Minibinder variants against a DUF1569 domain-containing protein

Target sequence: MKRRQFVKTSLATGAGIIGIGAGTFLLIEDSSKDSLTVDLALRKLDKLSHENFLNIGEWDPYQIFTHCAQSIEFSMSEFPEHKSKFFKRTVGKLAFSIFASKGKMTHGLNEPIPSAPELTKGLDAMIALNRLKKSLIEFDCYQGTLAPHFAYGELTKDEYEIAHVMHLYNHLQEIKS

Starting binder sequence: QKTTLELFEEFLRENYPDEAIRQRHFERMEEVLENAFSFPESSLTDDENRMLESLEEYLDRELQ

Modelled complex:
């Protein structure tokens, strides 16, 4: 009783601003960013390819791997549909900064890329996994102009690496192996 | 250098002295950010759009 009321009052006074996720916004896990590299992502996918894997969400493994591959491929070409410039310059920039600060992307699972090719259910997951690995390898070597992200706007190569790997790791939570 | 999140927190403290209003804007932004890919921009209220317009100006100054 007293501990619960004290914690509630203390959070309202100490955190001041945040009802939901107050501690989450203020927690910066900088060391977790060291795992946000294409090299480590490829090693994780190689390990996964030697295992039997099952989805635990709405998308099957083919859809998950294809979705991640699409995001990476579009960064080297063009996203088919963008949020407004205003959204990208405010919300998008803030979203990326928060996710990069935390070293992880919060939930937006089962959100397809706007106007991207439809994610067909029930196809061979290994085909999509190989496409995803290929896209990561191509991105890692890519030295051309990167397309603006459809939600985050302009990103440097290093920022895009972080974005792509965070996005992948967020979706890999949907797969059991 | 300051992250965009740090700048957002500073922006709120400078422009919204009422803690309850700051908390409301911060919580709303968390909701928007969790659904950033699919979030309908038309669902932002006039007050939220005004806040974001001020934020854009602030970020433009601080990130140059």
């Amino acid at each position: 009783m007293k501990r619960r009321q004290f914690v509630k009052t203390s959070l309202a006074t100490g955190a001041g601003i945040i009802g939901i996720g107050a501690g989450t916004f203020l927690l910066i896990e900088d060391s977790s960013k060291d795992s946000l590299t294409v090299d480590l992502a490829l090693r994780k996918l190689d390990k996964l390819s030697h295992e039997n894997f099952l989805n635990i969400g709405e998308w099957d493994p083919y859809q998950i791997f294809t979705h991640c591959a699409q995001s990476i491929e579009f960064s080297m070409s063009e996203f088919p549909e963008h949020k407004s410039k205003f959204f990208k310059r405010t919300v998008g920039k803030l979203a990326f900064s928060i996710f990069a600060s935390k070293g992880k992307m919060t939930h937006g699972l089962n959100e397809p890329i706007p106007s991207a090719p439809e994610l067909t259910k029930g196809l061979d997951a290994m085909i999509a996994l190989n496409r995803l690995k290929k896209s990561l390898i191509e991105f890692d070597c890519y030295q051309g102009t990167l397309a603006p992200h459809f939600a985050y706007g302009e990103l440097t190569k290093d920022e895009y690496e972080i974005a792509h790997v965070m996005h992948l790791y967020n979706h890999l939570q949907e797969i059991k192996s | 250098q300051k992250t965009t999140l740090e700048l957002f927190e500073e922006f709120l403290r400078e422009n919204y002295p009422d803690e309850a209003i700051r908390q409301r804007h911060f919580e709303r932004m968390e909701e928007v950010l969790e659904n950033a890919f699919s979030f309908p921009e038309s669902s932002l209220t006039d007050d939220e759009n005004r806040m974001l317009e001020s934020l854009e100006e602030y970020l433009d100054r601080e990130l140059q």

All structures and binding effects described here are computed predictions, not measurements.

1. T4Q+E9M is predicted to preserve the affinity of the starting binder, the first reference. Binder T4 lies against target K93, L94 and S97, with a backbone hydrogen bond to S97; Q4 keeps only the S97 packing. Binder E9 grazes target L26, whereas M9 reaches target I17 and I18, a nonpolar gain that may offset the loss.

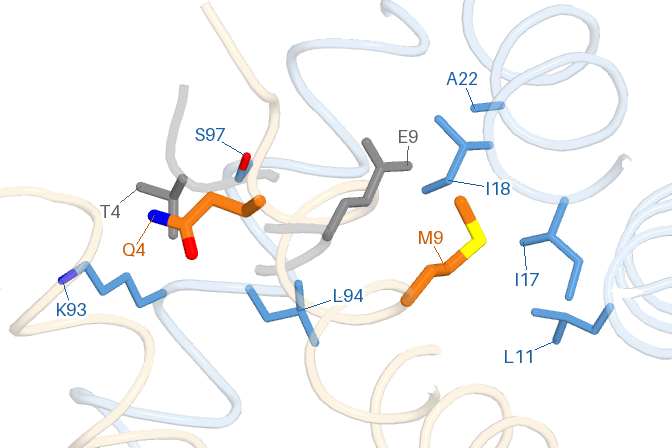
T4Q+E9M near target I17, I18, K93, L94 and S97, with old side chains gray, new ones orange and target residues blue. Here and below, any dashes link polar atoms that lie close in one sampled model; the text counts only contacts that most of the models share.

2. The binder bearing T3H+F39R is expected to stick about as well as the reference. H3 loses a faint contact with target S97, and R39 lacks F39's backbone hydrogen bond to target K83. The binder shifts, gaining packing on target F87, I98 and F99 while its M29 leaves target V91 and L94, apparently an even trade.

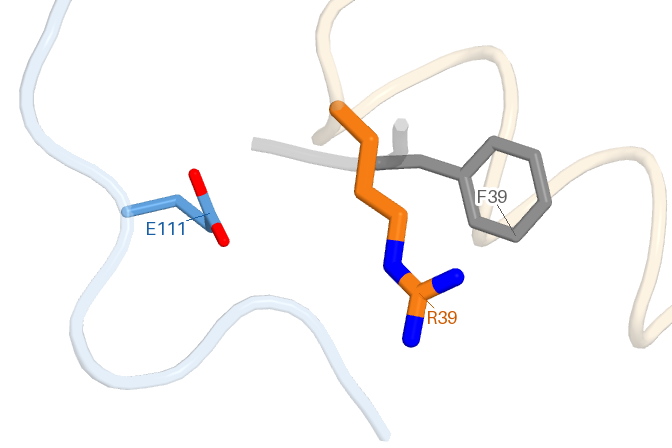
F39R near target E111, with the old binder laid onto the new pose.

3. The E30Y+E41P+L52R mutations severely compromise predicted affinity, leaving no reliable pose. Binder E30 originally rests on target F25, E41 hydrogen-bonds to target S84, and L52 covers target F86 and V91. Proline removes a polar side chain and arginine brings charge to a hydrophobic patch, so either could be responsible.

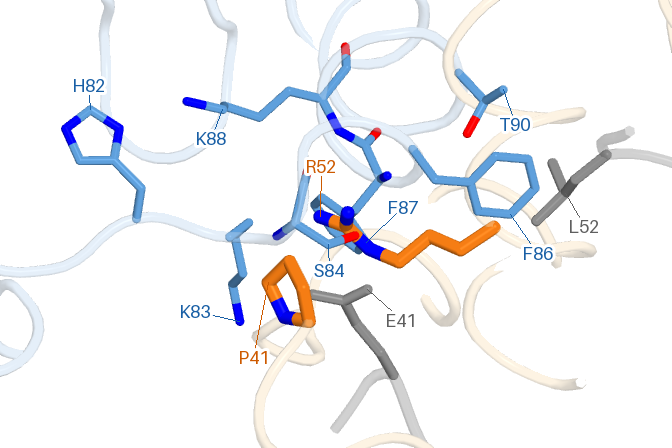
E41P+L52R overlaid on the earlier pose, near target S84, F86 and F87.

4. E27R+E30L is predicted to leave affinity near that of the reference. Binder position 27, in helix 2, has no lasting target contact with either charge. Position 30 moves from target F25 to I98 as the pose shifts, exchanging one hydrophobic partner for another.

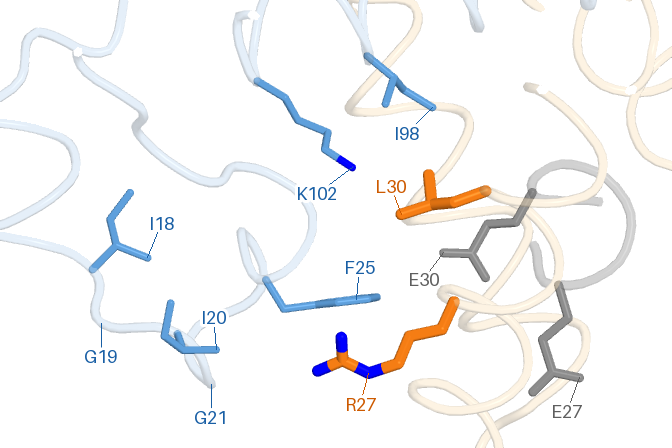
E27R+E30L near target F25, I98 and K102.

5. The binder bearing E30Q+L63K is modelled to stick worse than the reference, and its placement is uncertain. Binder E30 had contacted target F25, and L63, in helix 3, target K93. One lysine beside another may be repulsive, though this step does not separate the mutations.

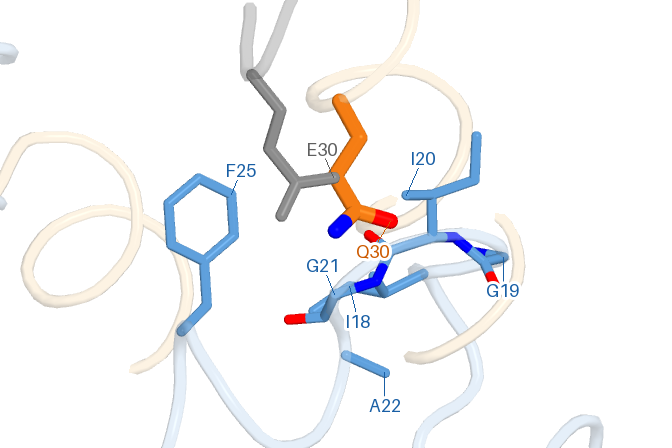
E30Q overlaid on the earlier pose, near target I18 and F25.

6. The E19F+F26D mutations sharply lower computed affinity, and no dependable complex emerges. Neither of these helix 2 residues steadily touches the target in the reference, so the contacts offer no explanation. Replacing an aromatic ring with a charge may disturb the binder's own fold.

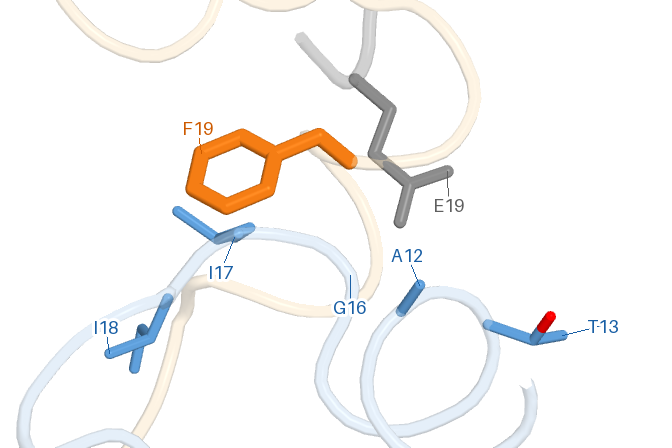
E19F overlaid on the earlier pose, near target T13, I17 and I18.

7. Q23F+F26V+E27Y is predicted to reduce affinity greatly compared with the reference. The pose is again unresolved, although none of the replaced residues has a regular target partner. Loss of binder F26 is shared with step 6, which casts suspicion on it without isolating it.

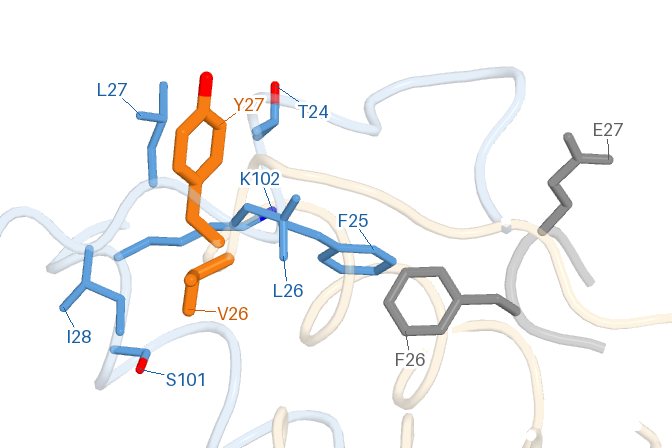
F26V+E27Y overlaid on the earlier pose, near target F25, L26 and K102.

8. The binder bearing Q23E+F39E is expected to stick far better and becomes the reference. E23 stays clear of the target, and loop residue E39 only brushes target K83, giving up a backbone hydrogen bond. The pose shifts so that binder A36 meets target F87 and binder F37 meets target A151 and Y152. That packing may help, as may extra negative charge facing a lysine-rich site, but neither mutation can be credited alone.

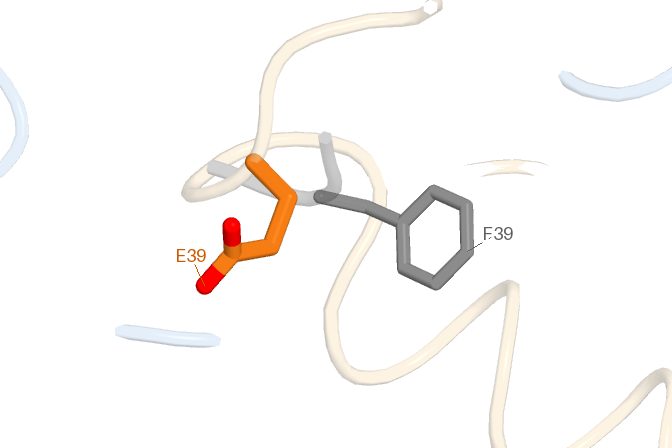
F39E with the old binder laid onto the new pose and no target residue close enough to draw.

9. The R13E+E23Q+F37P mutations heavily compromise predicted affinity, with no trustworthy pose. Binder R13 and E23 have no steady target partners, while F37 nestles among target F99, H107, F150, A151 and Y152. Losing that ring is one possible cause, but it is confounded with two charge changes.

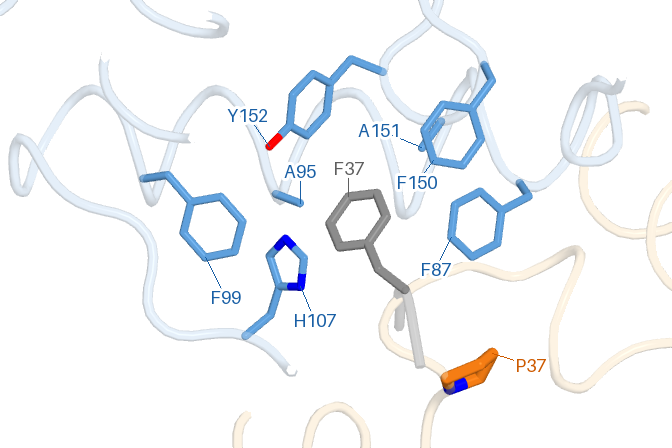
F37P overlaid on the earlier pose, near target F99, H107, F150 and Y152.

10. F26Y+E53L is predicted to reduce affinity relative to the reference. In a shifted pose, binder Y26 skims target F25, and L53 loses the contact E53 made with target F86. Either that loss or a poorly accommodated tyrosine hydroxyl could account for the decline.

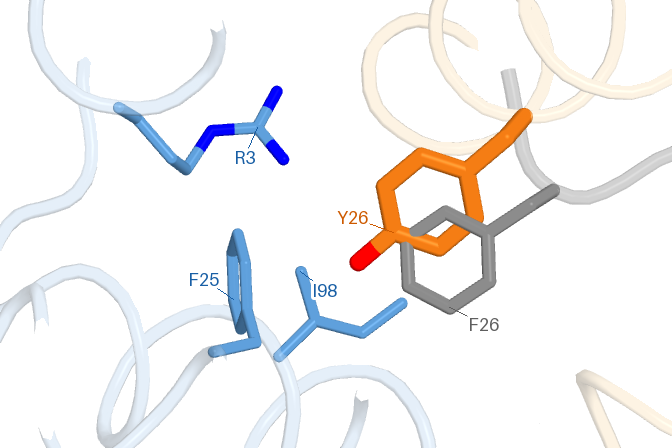
F26Y near target R3, F25 and I98.

11. The binder bearing L33A is computed to stick better and becomes the reference. Binder L33, in helix 2, spans target V91, L94, A95 and I98, whereas alanine touches only A95. The binder resettles, its V32 reaching target V91 and its A36 leaving target F87. A small side chain probably lets the two helices fit together more comfortably.

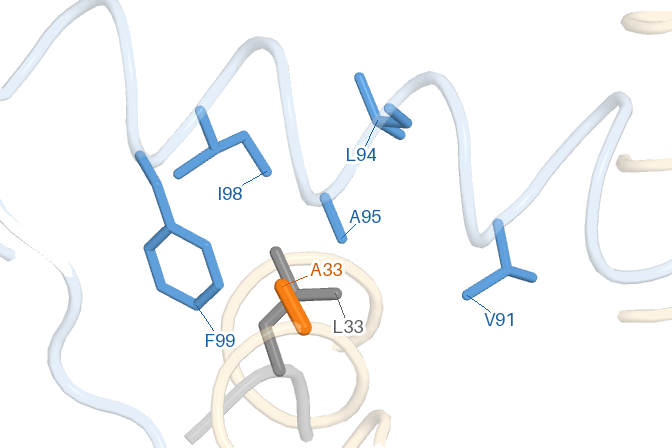
L33A facing target V91, L94, A95 and I98.

12. The R22K+F37P+E39F mutations boost predicted affinity and are carried into a new reference. K22, like R22, has no steady target contact. P37 gives up target H107 and H149 but sits against F150, A151 and Y152. The restored binder F39 keeps the backbone hydrogen bond to target K83 and adds packing on target F87, as does binder A36. Better coverage of these aromatic residues may explain the joint gain. Proline at 37 is evidently acceptable here, so the loss in step 9 likely depends on its companion mutations or its background.

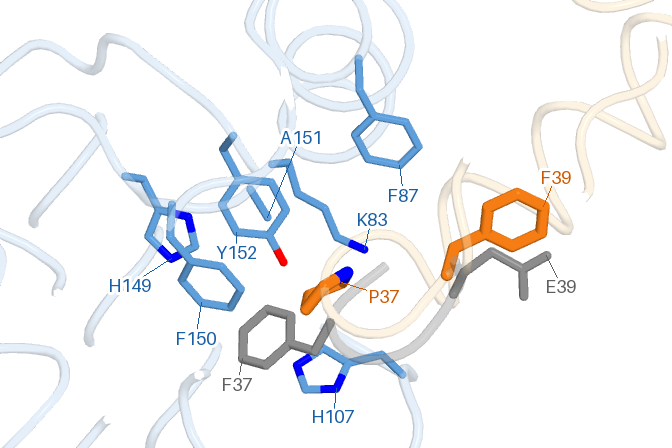
F37P+E39F near target K83, F87, F150, A151 and Y152.

13. E53W is predicted to preserve the reference's affinity. Glutamate and tryptophan both lean on target F86 from binder helix 3, and the larger ring brings no evident benefit.

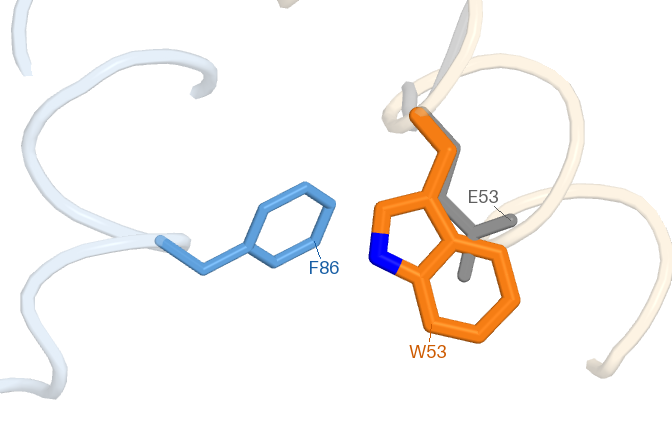
E53W beside target F86.

14. The binder bearing F26Q is expected to stick far worse than the reference and cannot be placed with confidence. This step isolates binder F26, which matters despite lacking a steady target contact. Its ring probably supports the helical bundle in a way that polar glutamine cannot, consistent with the earlier losses involving aspartate, valine and, less severely, tyrosine.

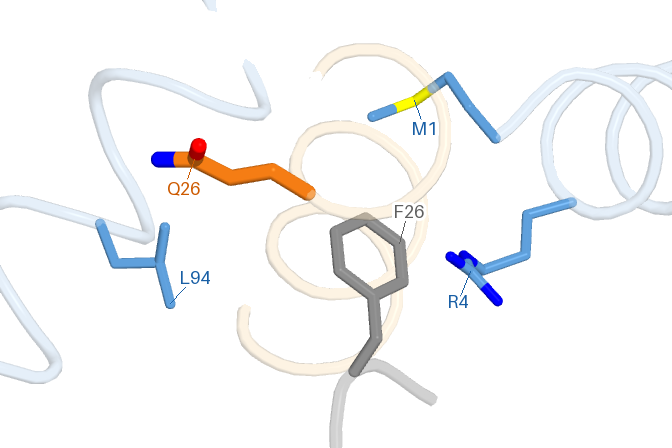
F26Q overlaid on the earlier pose, near target M1, R4 and L94.

15. The E34T+E53L mutations spare predicted affinity, and the reference stands. Binder position 34 trades a hydrogen bond to target T106 for packing on target F99, while binder E30 gains a salt bridge to target K102. L53 retains contact with target F86, and its tolerance here points tentatively to F26Y as the liability in step 10.

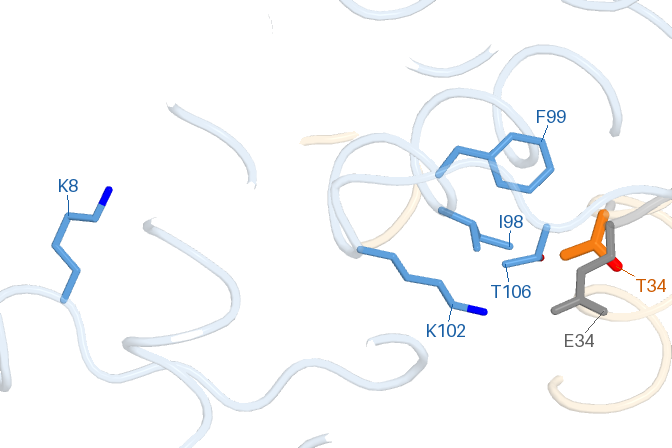
E34T near target F99, K102 and T106.

16. F26D is predicted to cut affinity steeply compared with the reference, and no credible pose results. Again there is no steady target contact to lose, which suggests damage to the binder's internal packing. This mutation could by itself account for step 6.

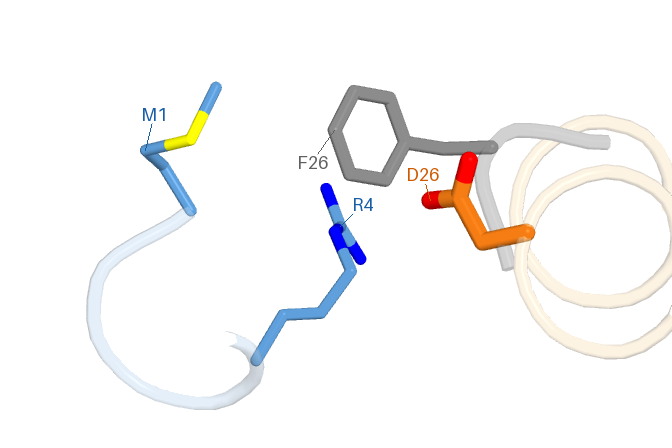
F26D overlaid on the earlier pose, near target M1 and R4.

17. The binder bearing F8H+M29Q+E56D is modelled to stick far worse than the reference, with its position unresolved. Binder F8 and M29 both cover target L94, which more polar replacements should suit poorly. Binder E56 lies against target F86 and T90 and forms a salt bridge with R89, which the shorter aspartate may struggle to reach. Their separate effects are unknown.

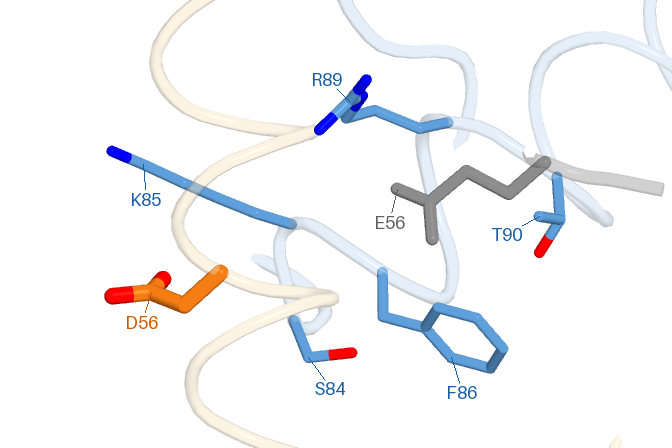
E56D overlaid on the earlier pose, near target F86, R89 and T90.

The best design overall comes from step 12 and differs from the start by R22K+Q23E+L33A+F37P. Its interface is confidently modelled, and it is predicted to bind far better than the starting binder.

Final binder sequence: QKTTLELFEEFLRENYPDEAIKERHFERMEEVAENAPSFPESSLTDDENRMLESLEEYLDRELQ

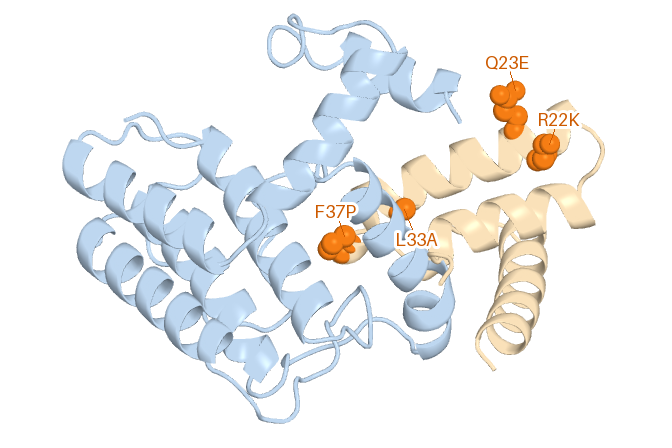
The final complex, with the target pale blue, the binder pale orange and side chains that differ from the start as orange spheres.

The predictions favor a nonpolar binder face along the target's F86 to I98 stretch. Binder L5, F8 and M29 cover target L94, V32 and L52 cover target V91, and A36 and F39 cover target F87. Opposite target A95, alanine is preferred to leucine at binder position 33, and proline at 37 can serve against target F150 to Y152. Polar contacts border this face in the best model: binder E34 with target T106, E41 with target S84, and E56 and D60 with target R89. Binder position 53 accepts varied side chains.

The predictions also favor keeping phenylalanine at binder position 26, probably for the fold. On the weaker evidence of combined mutations, they discourage polar residues at binder positions 8 and 29, proline at 41, positive charge at 52 or 63, and a shorter acid at 56.